The target is the phosphatase-like domain-containing protein annotated as a beta-lactamase hydrolase-like protein.

Target sequence: MHARPVTEHYHVTGQLKPQDMAEVASAGYKAVICMRPDGEGFFQPKFGDIEQAAKAAGLGCHYLPVGGNHSPITQAPKLKQILKETEGPVLAFCASGGRCANLYQLALQAG

Starting nanobody binder, numbered sequentially along the chain: QVQLQESGGGLVQPGGSLRLSCAASGDISSVFSYGWYRQAPGHQRELVAVKFTGGFTFYTESVKGRFTISRDNARKMVYLQMNSLKPEDTAVYYCNARERLSSSGPFDTEAYWGQGTQVTVSS

Predicted complex (target, then binder):
């Protein structure tokens, strides 16, 4: 995986697979956040499979979809809360990581 | 400390255009975003558009495709071009800037607001 830091404690990447969760845990991340709505892309892993693998690897796991019925404005405060409650680095993913980085910027606006 | 002053509001007919301007003054070195909010009578203040210094721009859905936020860094100006105006765009529009407080966590930020400029869209 090619994770990119947005901050020291918030990194972003493109689509992850259930098989990647052990590597994510070994890299020192405490949680993953899936921001890609299920069914968005061809061959996209289902969140449920990601969640099961993340739990098996000892990771926190959050479903925070952005796009479609999930407005960035509504989702940004939820990202803020997840980041405030997680002690340690978090890895967020969507198709390319772009939405994840953008949502973080909007979370800085959230009250 | 940042000070913001809006101008360019007024009365326009539906389908018309206005360009709002916001002059920023003071120390803007820690500002990471500039934005426009609006507040209609009986409603909460809502985000219209925000532009981050890193280049990301966001628009609320109701104005997407009609409004454009832009910056002139050299002149310390922020603009909101409003096209295809509708009566539901009627509001007081506020310029906003936000800076990060360096001694706090990532979400400890300070917002600065202008006094607001009235936009009225009516036939």

All structures and effects described here are computed by a prediction model rather than measured, and may not reflect real binding.

The F32E/T109S variant's predicted grip on the target is looser than that of the starting binder, the initial parent sequence. The mutations replace an aromatic ring in CDR1 with an acid and remove a methyl group in CDR3. Neither design has a reliable pose, so contacts cannot explain the difference.

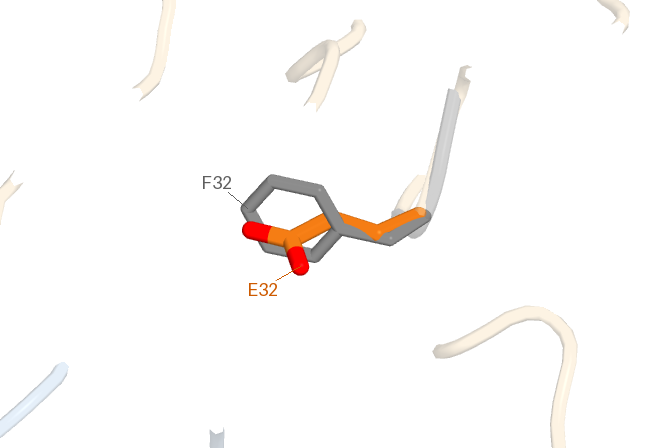
F32E with the parent laid onto the variant's pose, old side chain in gray and new in orange; no target residue (blue in close-ups) is near enough to be drawn. In every panel, a dashed line is a polar contact in that particular model; the text counts only contacts that most of the models share.

With N96D, predicted binding stays about where it is. This CDR3 mutation turns an amide into a similarly sized acid, and D96 makes no consistent contact with the target. It is not carried forward.

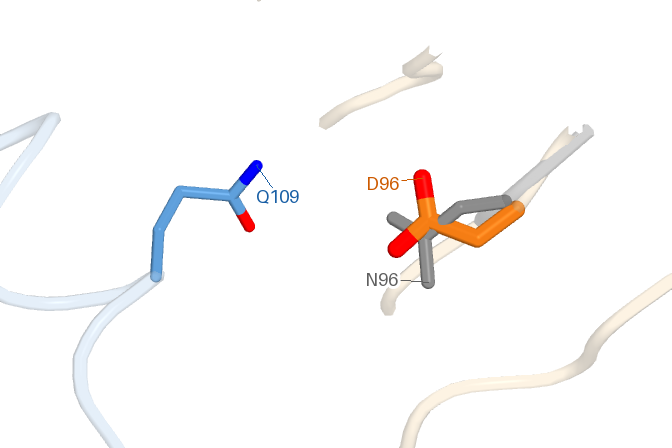
N96D, shown with target Q109.

When the binder is modified by F56T and F58W, its predicted affinity falls. One CDR2 phenylalanine becomes small and polar while the other gains a larger ring system. The placement on the target remains uncertain, leaving the cause unresolved.

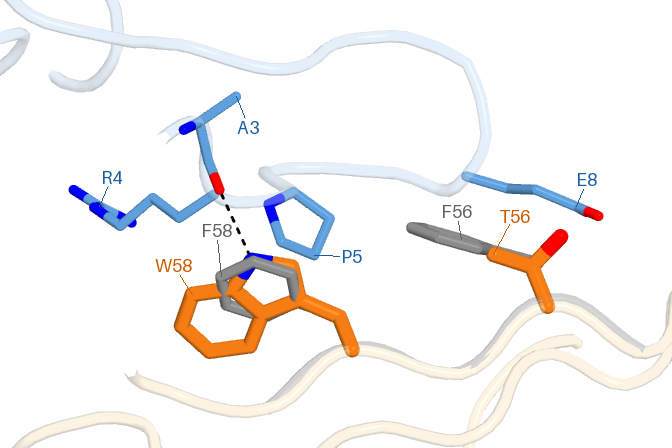
F56T and F58W with target A3, R4, P5 and E8, the parent laid onto the variant's pose.

For F107Y with T109S, modelled binding deteriorates relative to the parent sequence. The pair adds a ring hydroxyl and removes a methyl group, making CDR3 slightly more polar. No dependable binding mode emerges.

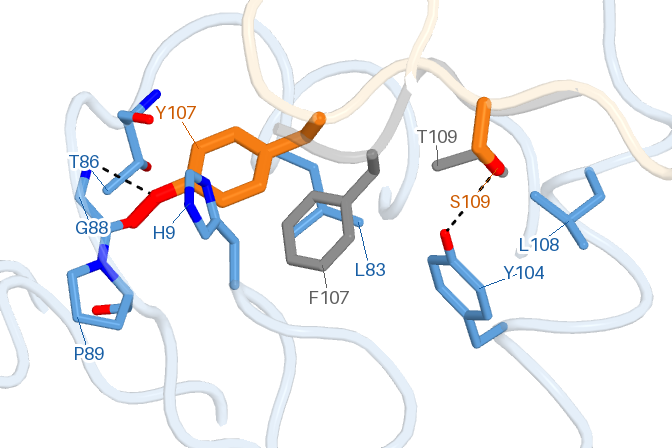
F107Y and T109S with target residues including L83, Y104 and L108, the parent laid onto the variant's pose.

The F58R/P106G variant is expected to hold the target less tightly than its parent. A positive charge replaces a CDR2 ring, and flexible glycine replaces rigid proline in CDR3. Without a credible pose, the loss cannot be traced to either mutation.

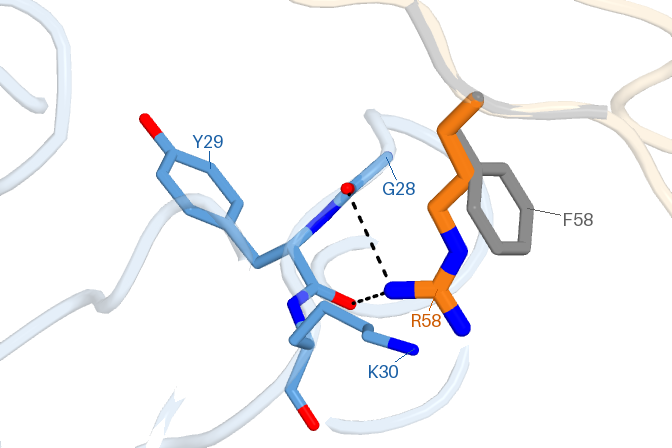
F58R with target G28, Y29 and K30, the parent laid onto the variant's pose.

With F52Y and F107I, predicted binding goes down. The CDR2 ring gains a hydroxyl, while the CDR3 ring gives way to a smaller, branched aliphatic side chain. The model again settles on no clear interface.

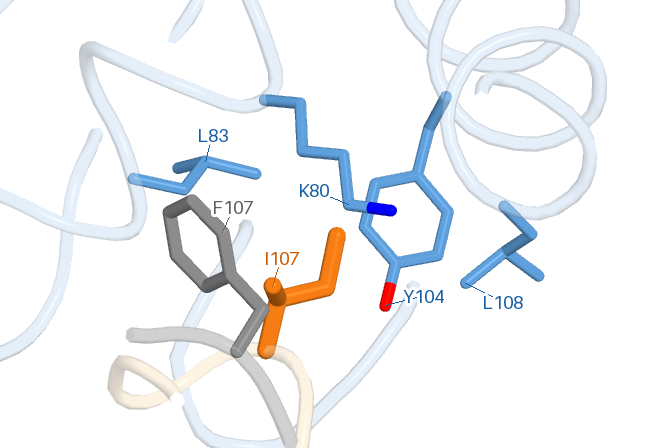
F107I with target K80, L83, Y104 and L108, the parent laid onto the variant's pose.

When F56D and F58A are introduced, computed affinity falls. Replacing these phenylalanines with an acid and a methyl group strips much of the hydrophobic surface from CDR2. That loss may matter, but there are no reliable contacts to confirm it.

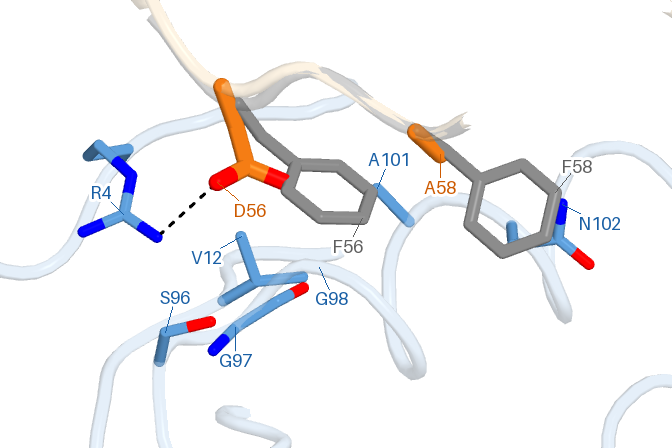
F56D and F58A with target residues including R4, S96, A101 and N102, the parent laid onto the variant's pose.

For P106G with F107W, modelled binding improves over the parent sequence, and a defined pose appears. In CDR3, W107 packs against target K80, L83, K84, Y104, A107 and L108, all helical residues, while G106 only grazes target Y104 and L108. The broad indole plausibly suits this patch of nonpolar side chains and lysine stems, and glycine may let the loop position it. Their contributions are not separated, and the double mutant becomes the parent sequence.

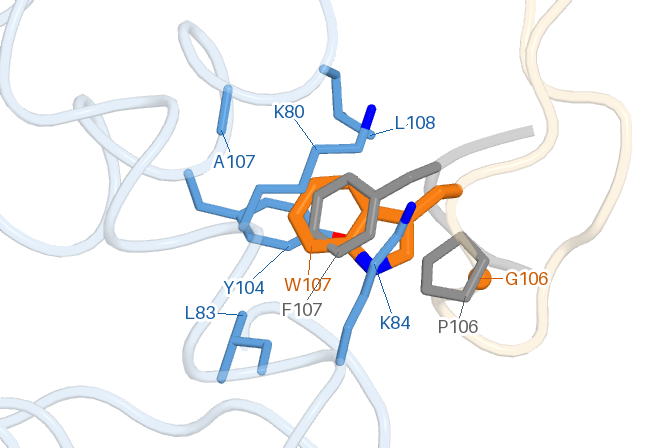
P106G and F107W with target K80, L83, K84, Y104, A107 and L108.

The F56L/F58Y variant's predicted grip is far looser than its parent's. In the parent's CDR2, F56 rests against target N102, and F58 against target I73 and L106. The variant loses the defined pose. Leucine may cover less surface than the flat ring, or the tyrosine hydroxyl may sit poorly among nonpolar neighbors.

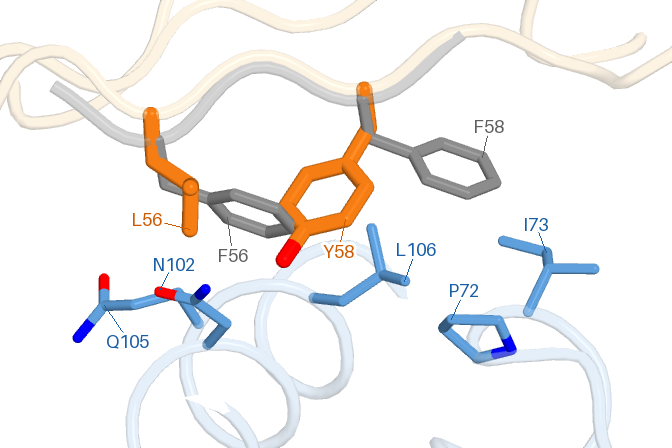
F56L and F58Y with target P72, I73, N102, Q105 and L106, the variant laid onto the parent's pose.

With S104K, predicted binding is essentially unchanged. The CDR3 serine only brushes target E8, and the lysine forms no lasting contact despite its complementary charge. The position appears peripheral, and the serine is retained.

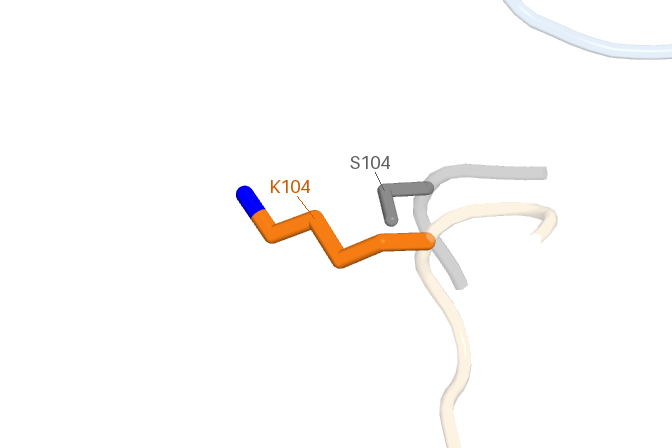
S104K, with no target residue near enough to be drawn.

When the binder carries F32T and T109F, its expected affinity falls sharply. In the parent, F32 packs against target L108 and the binder's T109 lightly touches the same leucine. The variant has no reliable pose. Threonine may be too small to replace the CDR1 ring, or the new CDR3 ring may crowd the site.

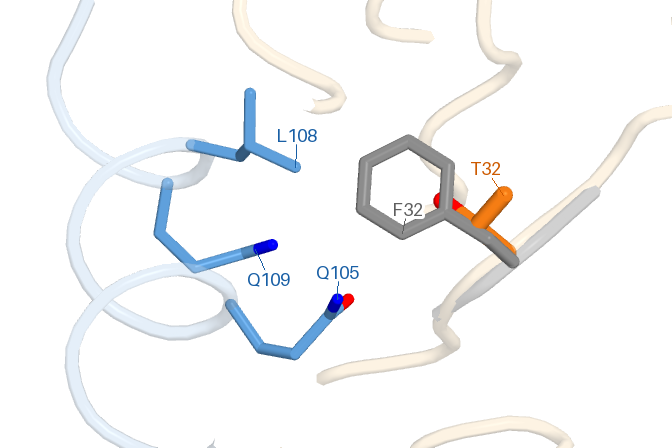
F32T with target Q105, L108 and Q109, the variant laid onto the parent's pose.

For G54T, modelled binding improves over the parent sequence. The CDR2 glycine has no consistent contact, whereas threonine packs against target Q105, and the binder's framework residue Y37 gains a hydrogen bond to target Q109. A short, branched side chain probably fills unused space and may steady the loop. This variant becomes the parent sequence.

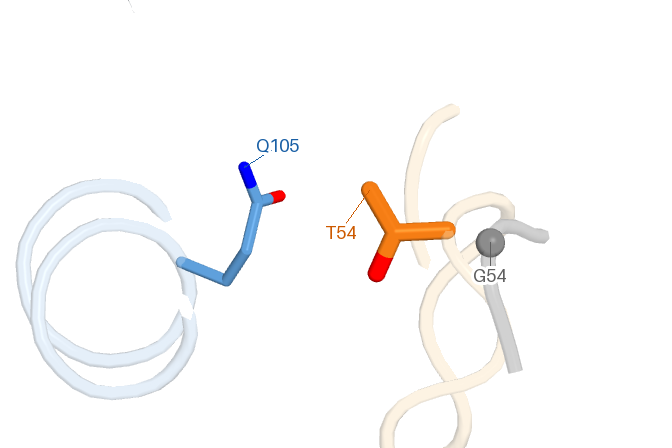
G54T, shown with target Q105.

The V50L/G105E variant is predicted to grip the target more tightly than its parent. In CDR2, V50 makes only marginal contact with target L106 and Q109, while the longer leucine packs against Q109. In CDR3, G105 has no steady partner, but glutamate lies against the target's loop residues E8 and H9 and hydrogen-bonds to H9. The added contacts apparently outweigh any repulsion from the like-charged E8, although neither mutation is tested alone. Both are carried forward.

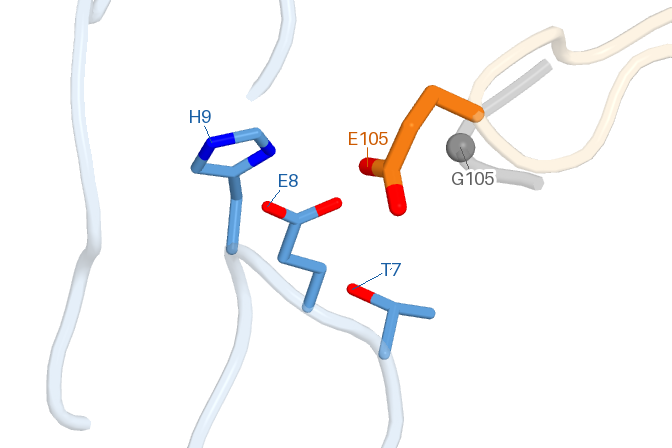
G105E with target T7, E8 and H9.

With E105S and W107F, predicted binding goes down. Serine loses the contacts with target E8 and H9, including the hydrogen bond. Phenylalanine touches the same target residues as tryptophan, though with a smaller ring. The shorter reach at one position, the reduced surface at the other, or both could account for the decline, which comes despite a new hydrogen bond from binder S33 to target Q109.

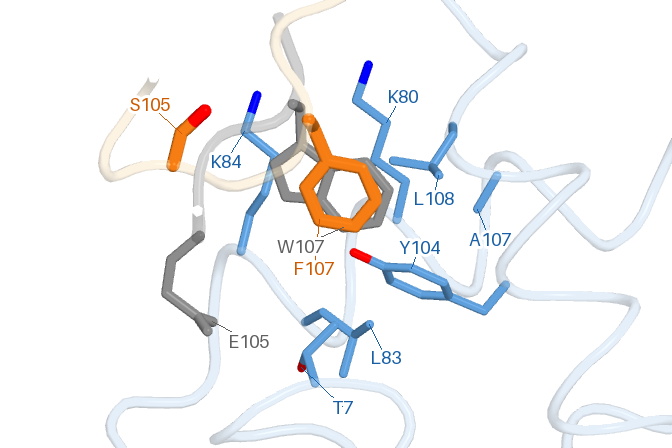
E105S and W107F with target T7, K80, L83, K84, Y104, A107 and L108.

When F32M and L50F are introduced, computed affinity drops steeply and the pose becomes uncertain. In the parent, F32 packs against target L108 and Q109, and L50 also meets Q109. Both replacements are hydrophobic, which suggests that shape matters here: methionine lacks a flat face, and phenylalanine may be too bulky at binder position 50.

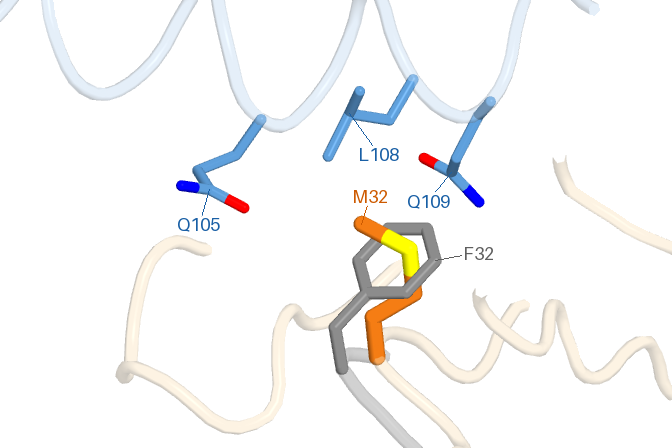
F32M with target Q105, L108 and Q109.

For F52Q with T54Q, modelled binding deteriorates greatly relative to the parent sequence. F52 packs against target Q105, L106 and Q109, whereas Q52 offers only a hydrogen bond to the backbone of Q105. Q54 loses the threonine's contact with that residue. Elsewhere, target Q109 loses its contact with binder F32 and its hydrogen bond to binder Y37, and binder R100 no longer bonds to target Y104. New contacts from binder S33 to target Q109 and binder F56 to target Q105 do not compensate. Flexible, polar side chains seem a poor substitute for close packing on this helix.

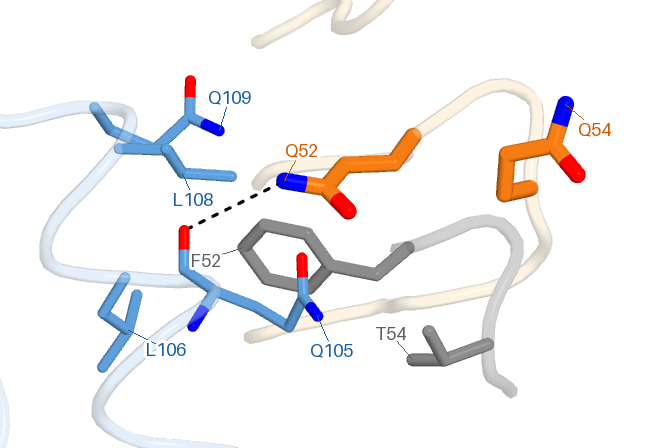
F52Q and T54Q with target Q105, L106, L108 and Q109.

The F56K variant's predicted grip is far looser than its parent's. F56 packs against target N102 and L106, and with lysine the model no longer places the binder reliably. This single mutation isolates the position, suggesting that a flat, hydrophobic ring suits it much better than a flexible, charged chain.

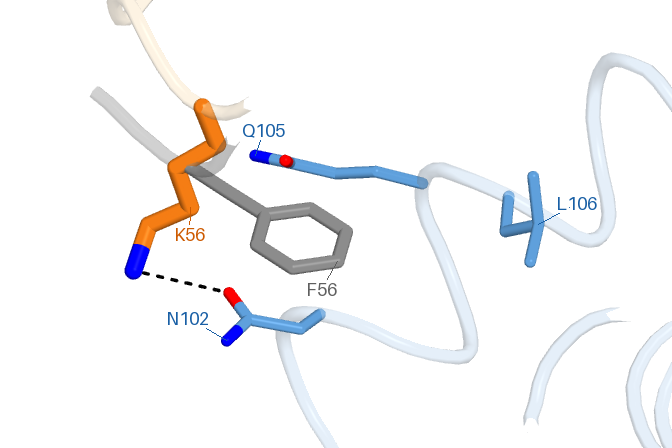
F56K with target N102, Q105 and L106.

The best design carries V50L, G54T, G105E, P106G and F107W. It has a confidently modelled interface and is predicted to bind far better than the starting binder.

Final sequence: QVQLQESGGGLVQPGGSLRLSCAASGDISSVFSYGWYRQAPGHQRELVALKFTTGFTFYTESVKGRFTISRDNARKMVYLQMNSLKPEDTAVYYCNARERLSSSEGWDTEAYWGQGTQVTVSS

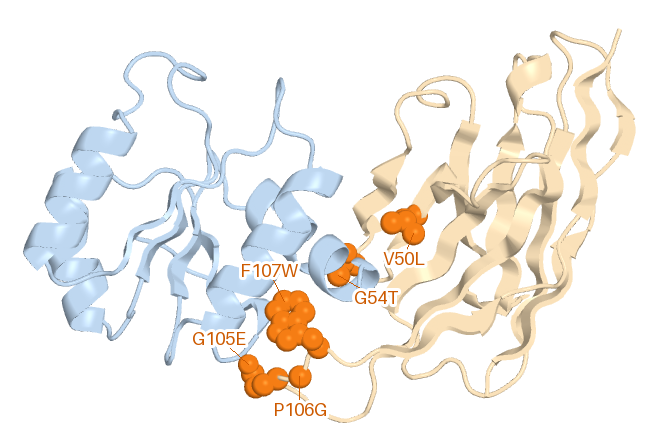
The final complex, with the target in pale blue, the binder in pale orange and side chains that differ from the start as orange spheres.

The predictions favor a binder that covers the target's helical surface from N102 to Q109, and the neighboring helical residues, with aromatic side chains. Binder W107 spans the patch around target L83 and Y104, with glycine preceding it in the loop. Phenylalanines at binder positions 32, 52, 56 and 58 together cover target Q105, L106, L108, Q109, N102, P72 and I73. Smaller side chains complete the packing: binder L50 on target Q109, T54 on target Q105 and T109 on target L108.

Polar contacts accompany this core. Binder Y37 hydrogen-bonds to target Q109, R98 to that residue's backbone, R100 to target Y104, and E105 to target H9. Adding charge at binder positions 96 or 104 brings no predicted gain. The predictions disfavor lysine at binder position 56 most directly and, on the evidence of paired mutations, replacing the other interface rings, enlarging binder residues 50, 54 or 109, or shortening E105.